Nanobody Variants Against a YubB Ferredoxin-Like Protein

The target is a YubB ferredoxin-like domain-containing protein from Sulfobacillus: MPNWCTNTLTITGPSSLVSQWAQTMQGSSVSWPDAGDADVVPAVLPLCFHRGVPIPADIVRQGFSPAGYDWCRRHWGTKWEPREFAENVPEVSVQPDGSATAFYRFDTAWSPPLAWLHTVAAHWPALTFALEYEEPDNAVSGDALWRDGQCVRRMAF

The starting nanobody, numbered sequentially rather than by an antibody scheme, is: EVQLVESGGGLVQPGGSLRLSCAASGRLSNIYTMGWYRQAPGKGRELVAGIRTDGGRTGYADSVKGRFTISRDNAKNTLYLQMNSLRPEDTAVYYCAFRPPLTPNSRPDEYEYWGQGTLVTVSS

Computed backbone of the complex, before any changes:
């Protein structure tokens, strides 16, 4: 069992664009040809890293160990799809000015998905992304903010 | 509803020290992270040090590690930045900022409170 990194993620912007983002990121991940029984993946994830930063087909064919593992660590910043979602994710709050915030809480193996967010935020520059994360057993914690497609705040504690 | 007032800035020679203070008033029970930012002329604001209210863990920008120390006094609702071994490139307006935790109703810009800043000038 990995040490689980707990993540709180918000996506803020125009309500229609937040809704579009959430629909785009919902979906199914890959099935690894070398997956064991302990690697059960739900059919549909409320937030799917593969939907935002797809694993290349030739990496999937090579299997998780070591090709998939190395690829996911490099391009997502973490080896697996998110797990242990809070109930009713995303929780969406709509403001009178027409903006909305989608809120996610989920676990990742060992480390936060900083590389994934760096790529996704660049593709969605009209959205603001905020992440808070913590993995206390290895003293990993911090926060980050992406605005206009760029990381504008990053602090490790 | 949270008000932040910085003090302690001034003119100091390279290699000198300053201690900045940030006095906070208002409703502080919903604050997750406190930090010091700085803005040099012609540049954007950068986070230089942060402290968590839950357990007091601290973080520093690489440019200030080993020279700056962030601390807080919960009894006085005051955040400090001890700046040692100051360099000309540390010249900036320094701001403190307090941020609530992310929630389903969070908007990054609405939930971050800022002071008005205090000028630090490091010059011979």
């Amino acid at each position: 069992m990995p040490n689980w990194c707990t993540n709180t993620l918000t996506i803020t912007g125009p309500s229609s664009l937040v809704s579009q983002w959430a629909q785009t990121m919902q979906g199914s991940s890959v099935s690894w040809p070398d997956a064991g029984d302990a690697d059960v993946v739900p059919a549909v994830l409320p937030l799917c890293f593969h939907r935002g930063v797809p694993i290349p087909a030739d990496i999937v064919r090579q299997g998780f160990s070591p090709a998939g593992y190395d690829w996911c660590r490099r391009h997502w910043g973490t080896k697996w799809e998110p797990r242990e979602f809070a109930e009713n994710v995303p929780e969406v709050s709509v403001q009178p000015d027409g903006s909305a915030t989608a809120f996610y809480r989920f676990d990742t193996a060992w480390s936060p998905p900083l590389a994934w967010l760096h790529t996704v935020a660049a593709h969605w520059p009209a959205l603001t992304f905020a992440l808070e994360y913590e993995e206390p057993d290895n003293a990993v914690s911090g926060d980050a903010l992406w605005r206009d497609g760029q990381c504008v705040r990053r602090m490790a504690f | 509803e949270v008000q932040l007032v910085e003090s302690g800035g001034g003119l100091v020679q390279p290699g000198g020290s300053l201690r900045l203070s940030c006095a906070a008033s208002g409703r502080l029970s919903n604050i997750y992270t406190m930090g010091w930012y700085r803005q040099a002329p012609g540049k954007g604001r950068e986070l230089v040090a942060g402290i968590r209210t839950d357990g007091g863990r601290t973080g520093y920008a690489d440019s200030v590690k080993g020279r700056f120390t962030i601390s807080r006094d919960n009894a006085k609702n005051t955040l400090y930045l001890q700046m040692n071994s100051l360099r000309p490139e540390d010249t900036a307006v320094y701001y403190c900022a307090f941020r609530p935790p992310l929630t389903p109703n969070s908007r990054p810009d609405e939930y971050e409170y800022w002071g008005q800043g205090t000028l630090v000038t490091v010059s011979s």

All structures and binding changes here come from a model's assessment of each variant's interface, so they are computed rather than measured.

What does D109E do in CDR3 of the starting nanobody? Prediction: the variant ranks about the same. Binder D109 forms a salt bridge with target R147, whereas the longer glutamate only grazes that arginine. Since the charge stays and the bridge fades at no evident cost, this pairing seems dispensable. The starting design remains the template, the best design so far and the base for the next variant.

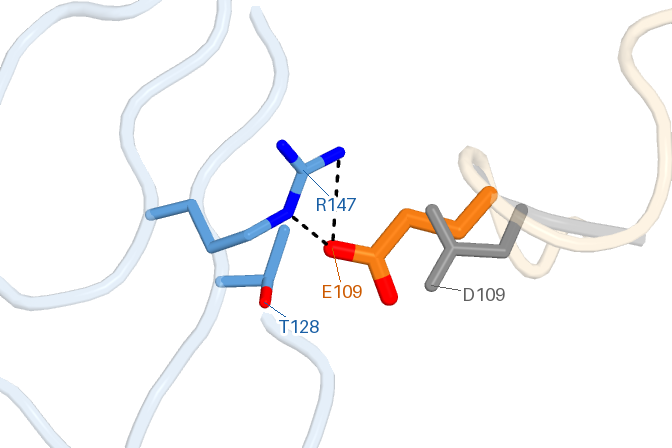
D109E is shown with target T128 and R147, with the old side chain in gray, the new one in orange and target residues in blue. The close-ups each come from a single predicted structure, whose polar contacts are dashed; the discussion ignores those that don't recur across predictions.

How does T103S+N105Y+R107S, also in CDR3, compare? Prediction: the modelled interaction gets stronger. Binder N105 hydrogen-bonds to target S93, while the larger tyrosine lies against S93, hydrogen-bonds to target E91 and makes a backbone hydrogen bond with Q95. Binder R107 gives up its contact with target Q95 and its salt bridge to D97, and S106 loses a backbone hydrogen bond to target T101. The new serines touch the target only lightly. Tyrosine's reach may outweigh these losses, but the swaps share the credit, and all three enter the template.

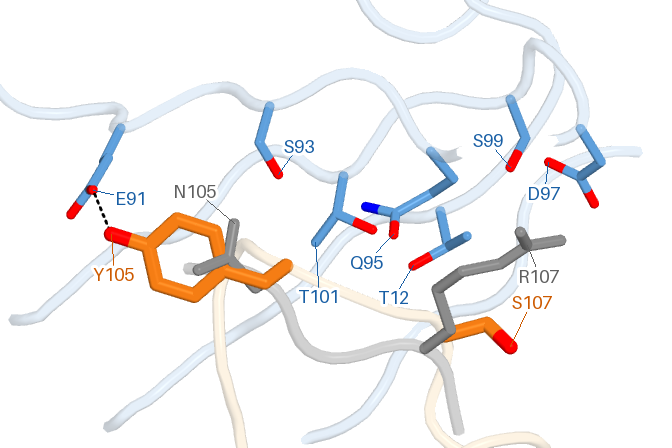
N105Y and R107S appear with target T12, E91, S93, Q95, D97, S99 and T101.

What follows from R52L+L102M+S107A, spanning CDR2 and CDR3? Prediction: affinity is expected to fall sharply, and the model cannot place the nanobody reliably. In the template, binder R52 pairs with target E134, hydrogen-bonds to S141 and rests on F157. Leucine cannot supply those polar bonds. Binder L102 nestles among target T8, T10, A130, L131 and E132, where flexible methionine may fit less well. Either swap is a likelier cause than the one at lightly engaged S107.

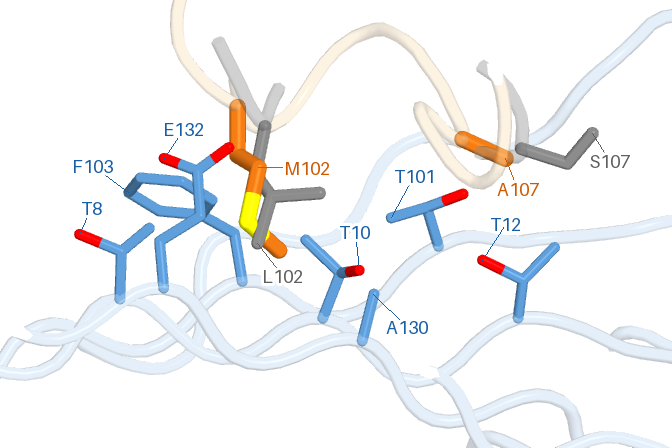
L102M and S107A are drawn with target T8, T10, T12, T101, F103, A130 and E132.

And what of L102G+D109E? Prediction: this variant ranks far worse. Glycine keeps the backbone hydrogen bond to target E132 but loses all of leucine's packing across the target's strands. Binder E109 finds no stable partner, and P104 loses its backbone hydrogen bond to target S93. Because D109E alone was neutral in the starting design, the missing leucine side chain is the probable cause.

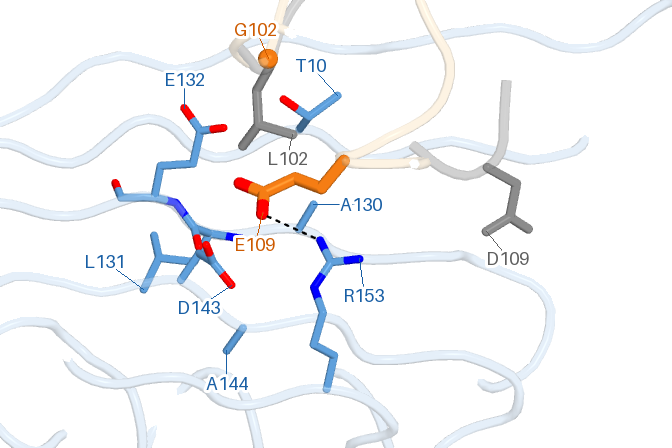
L102G and D109E are shown with target T10, A130, L131, E132, D143, A144 and R153.

Does D54S, in CDR2, make a difference? Prediction: the effect is positive. Neither aspartate nor serine has a lasting contact with the target here. The change appears in CDR1, where binder Y32 now lies against target D143 and hydrogen-bonds to the backbone of G142. Removing a negative charge may ease the approach to a surface bearing several acidic residues, though the contacts do not establish this. D54S joins the template.

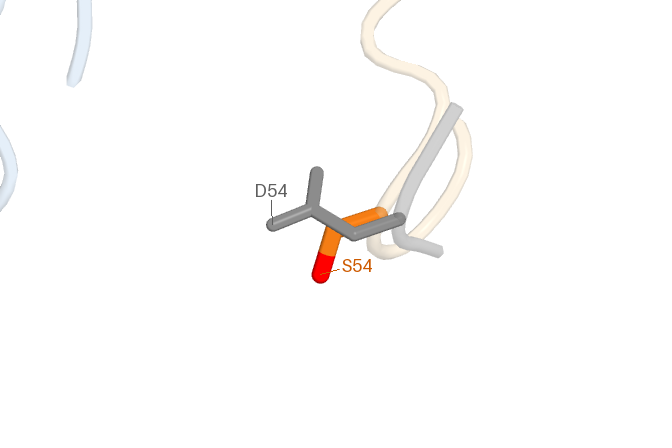
D54S is shown with no target residue close enough to be drawn.

How does the nanobody fare with T58L+P104L+Y105T? Prediction: the modelled interaction gets much weaker, leaving no trustworthy pose. Binder T58, in CDR2, only brushes target A156 and F157. Binder P104 does more, sitting against target E91 and F103 with its backbone bonded to S93, while Y105 contacts target E91, S93 and Q95. Exchanging a rigid proline and shortening its neighbor could unsettle this part of CDR3, but no single swap can be blamed.

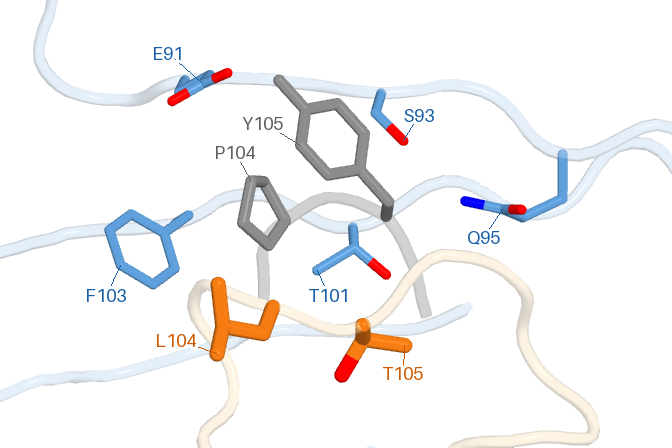
P104L and Y105T are laid onto the earlier design's pose beside target E91, S93, Q95, T101 and F103.

What happens with Y111N+E112D, late in CDR3? Prediction: the variant ranks better. Binder position 111 has no consistent target contact before or after, and shortening E112 to aspartate removes its salt bridge with target R153. Elsewhere, binder Y32 gains a hydrogen bond to target D143, while Y105 stops packing against target S93. A small resettling of the loops is plausible, but the contacts at the swapped positions do not explain the gain. Both swaps are carried forward.

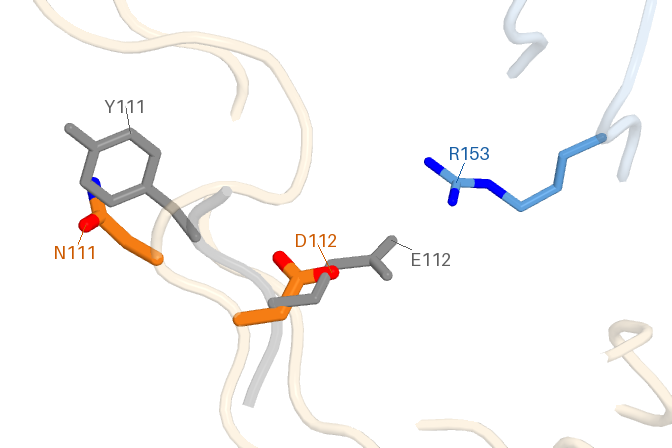
E112D and Y111N appear with target R153.

Where does R57E+P104F+S106A leave the design? Prediction: the effect is strongly negative, and the binding arrangement becomes uncertain. Binder R57, in CDR2, lies along target A139 and F157 and hydrogen-bonds to the F157 backbone. Glutamate is shorter, reverses the charge and cannot donate that bond. Meanwhile, a bulky phenylalanine replaces the compact proline beside target E91 and F103. Binder S106 has little contact to lose, so suspicion falls on the other two swaps.

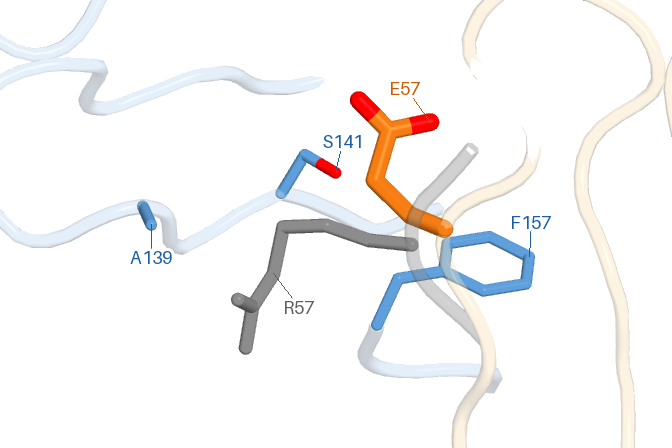
R57E is drawn with target A139, S141 and F157.

What does P104S do on its own? Prediction: affinity is computed to decrease steeply, with no dependable placement on the target. This variant isolates the binder's proline, whose ring rests on target E91 and F103 and restricts the backbone that bonds to S93. Serine offers less nonpolar surface and more freedom. Leucine and phenylalanine also fared badly here, albeit alongside other swaps, suggesting that proline's shape and stiffness matter more than hydrophobicity alone.

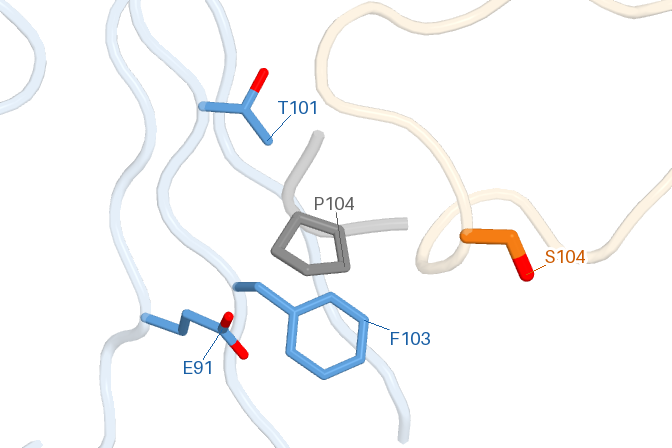
P104S is laid onto the earlier design's pose beside target E91, T101 and F103.

What about G50A, at the start of CDR2? Prediction: the ranking is essentially unchanged. Binder G50 makes only glancing contact with target M155 and F157, and alanine's methyl group settles against F157. There seems to be room for a small side chain, but an added contact need not improve a design. The template keeps glycine.

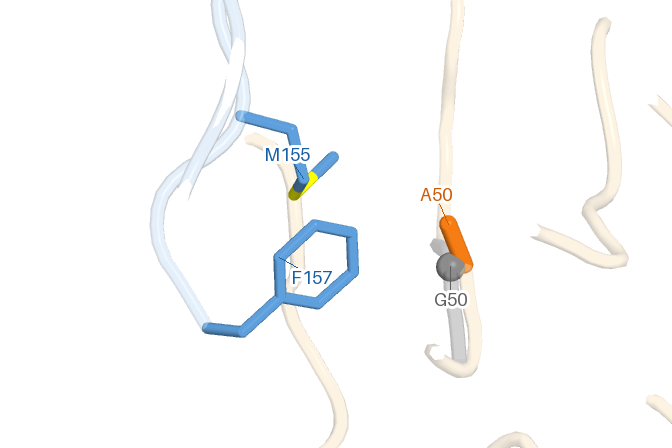
G50A is shown with target M155 and F157.

How does Y105S compare with the template? Prediction: the modelled interaction gets weaker. Binder Y105 hydrogen-bonds to target E91, whereas serine merely skims target S93 and Q95. Both side chains carry a hydroxyl, so the difference probably lies in how far the tyrosine ring extends it. Binder Y32 also loses its hydrogen bond to target D143, hinting that the effect spreads beyond CDR3.

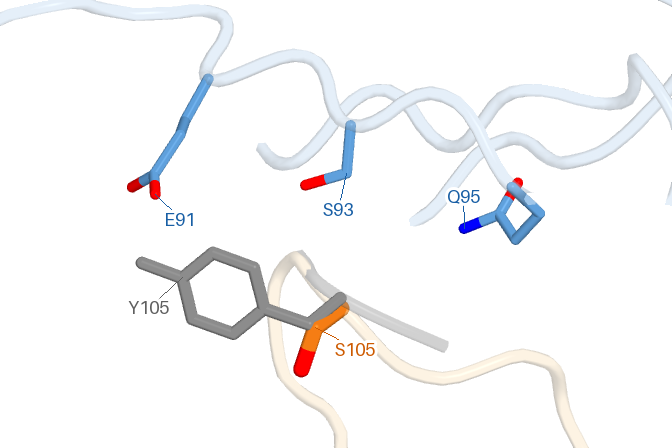
Y105S appears with target E91, S93 and Q95.

What comes of Y32F+S103T? Prediction: the variant ranks worse. Phenylalanine at binder position 32 still leans on target E132, but loses the packing against D143 and the hydrogen bonds to D143 and the G142 backbone. Threonine at binder position 103 makes the same faint contacts as serine, with target T10, T101 and F103. The missing tyrosine hydroxyl is therefore the likelier explanation, although the swaps are not separated.

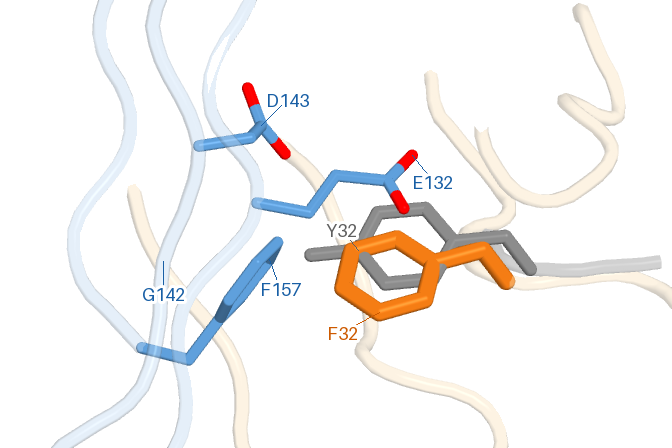
Y32F is drawn with target E132, G142, D143 and F157.

And if the swaps are L102F+S103T? Prediction: the computed effect is large and negative, and the model settles on no convincing pose. Binder L102 normally fits against target T8, T10 and A130 through E132, where a broad, flat ring may sit poorly in place of a branched chain. Threonine at binder position 103 was compatible with a defined pose in both the starting design and the previous variant, which points toward L102F.

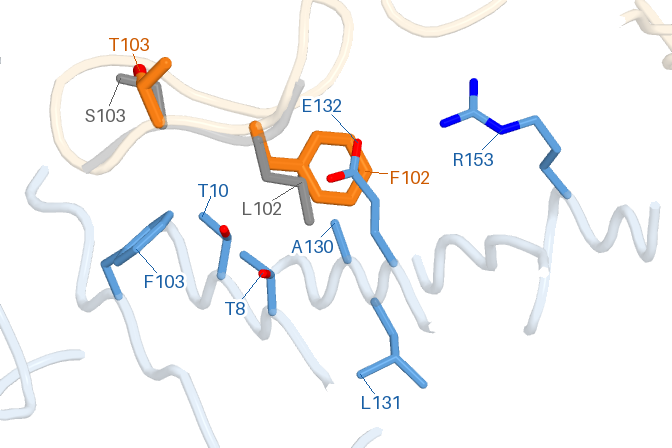
L102F and S103T are shown with target T8, T10, F103, A130, L131, E132 and R153.

What is the result of Y32I+G50S+S103Y, with a swap in each CDR? Prediction: the variant ranks much worse, and its position on the target is unresolved. Isoleucine cannot reproduce binder Y32's hydrogen bonds to target G142 and D143. Serine adds a polar group near target M155 and F157, and tyrosine brings bulk where binder S103 only just meets the target. Lost bonds and crowding could both contribute.

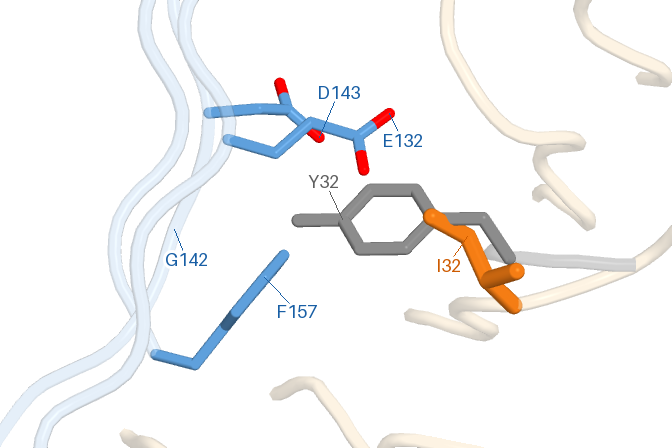
Y32I appears with target E132, G142, D143 and F157.

How does CDR2 respond to R52D+R57L? Prediction: modelled affinity falls a long way, and no credible complex emerges. Aspartate replaces binder R52's salt bridge partner for target E134 with a like charge, inviting repulsion. Leucine at 57 might still cover target A139 or F157, but cannot make arginine's hydrogen bond to the F157 backbone. Every variant that replaces either arginine does badly, though neither is ever changed alone.

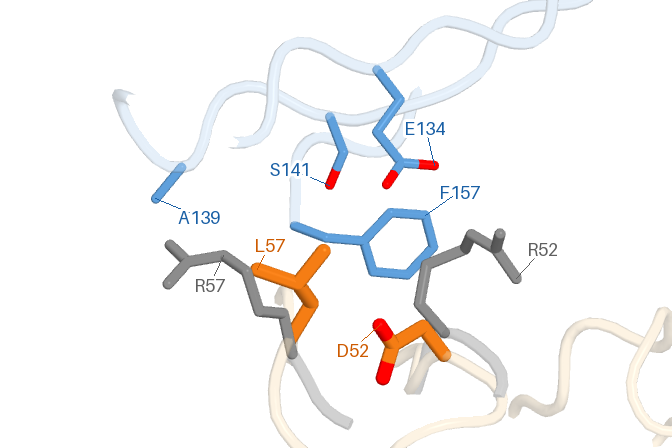
R57L and R52D are laid onto the earlier design's pose beside target E134, A139, S141 and F157.

What does L102H do by itself? Prediction: the modelled interaction is far weaker. Histidine retains contact with target A130, L131 and E132, keeps the backbone bond to E132 and even adds another hydrogen bond to it. However, it loses the packing on target T8 and T10, while binder Y32 and P104 lose their bonds to target D143 and S93, respectively. A new polar bond apparently cannot make up for leucine's nonpolar fit.

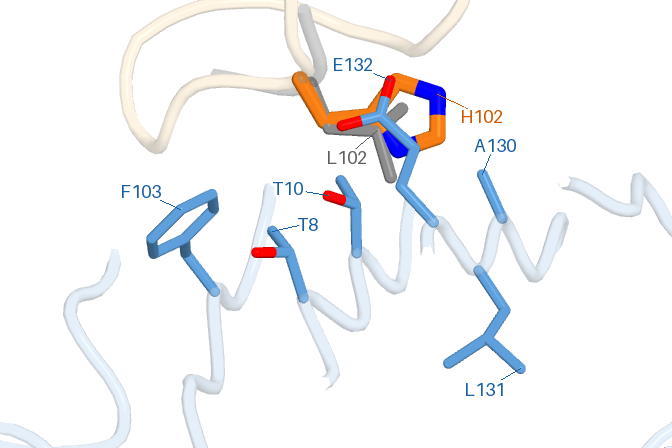
L102H is drawn with target T8, T10, F103, A130, L131 and E132.

What happens with R99H+L102S in CDR3? Prediction: affinity is expected to decrease greatly, and the pose is no longer reliable. Binder R99 forms a salt bridge with target D143 and lies against R153 despite their shared charge. Histidine, shorter and mostly neutral, is unlikely to keep that bridge. Serine removes most of leucine's packing surface at 102. Given the other results at that position, L102S could suffice to explain the loss, leaving R99's importance open.

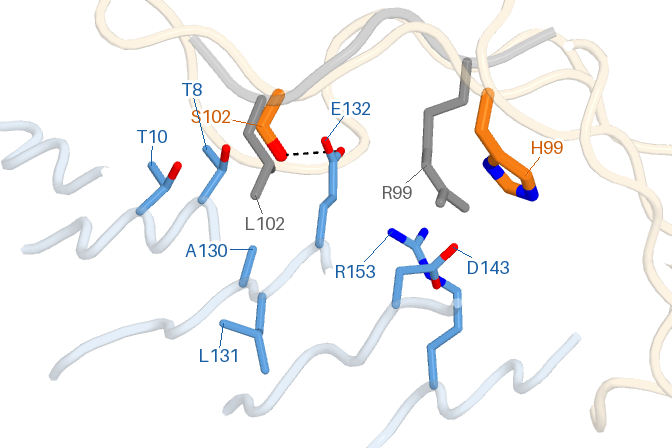
L102S and R99H are shown with target T8, T10, A130, L131, E132, D143 and R153.

The best design overall carries D54S+T103S+N105Y+R107S+Y111N+E112D. It ranks far better than the start, and the model is confident in its interface. Its sequence is: EVQLVESGGGLVQPGGSLRLSCAASGRLSNIYTMGWYRQAPGKGRELVAGIRTSGGRTGYADSVKGRFTISRDNAKNTLYLQMNSLRPEDTAVYYCAFRPPLSPYSSPDENDYWGQGTLVTVSS

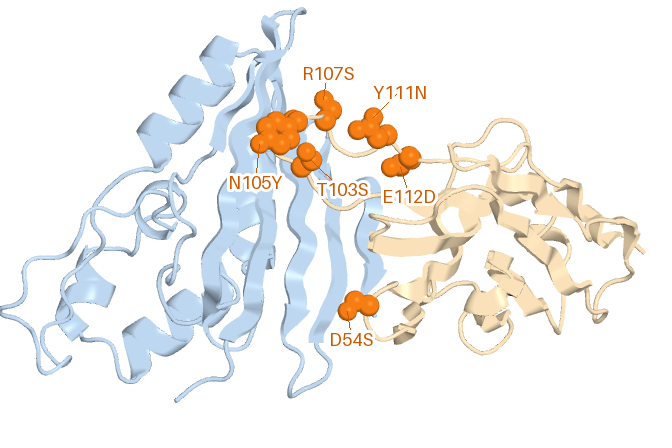
The whole final complex shows the target in pale blue, the binder in pale orange and the side chains that differ from the start as orange spheres.

What, then, does this target want from a binder? The predictions favor a CDR3 fitted closely to its strands, with a branched, nonpolar leucine at 102 against target T8, T10 and A130 through E132, and a rigid proline at 104 against target E91 and F103. They favor tyrosine at 105, reaching target E91, and probably at 32, bonding to target G142 and D143.

With less certainty, they favor keeping binder R52 for target E134, R57 for the target's F157 backbone and R99 for target D143. Binder T33, Y37, L47 and P108 supply further packing but go untested. Binder D109 ends up paired with target R147 and R153, although it tolerated glutamate in the starting design. Serine is preferred to aspartate at binder position 54, and the starting salt bridges from binder positions 107 and 112 appear expendable.

The predictions argue against shrinking L102 or making it aromatic or polar, replacing P104, shortening Y105, and putting acidic side chains in place of the CDR2 arginines.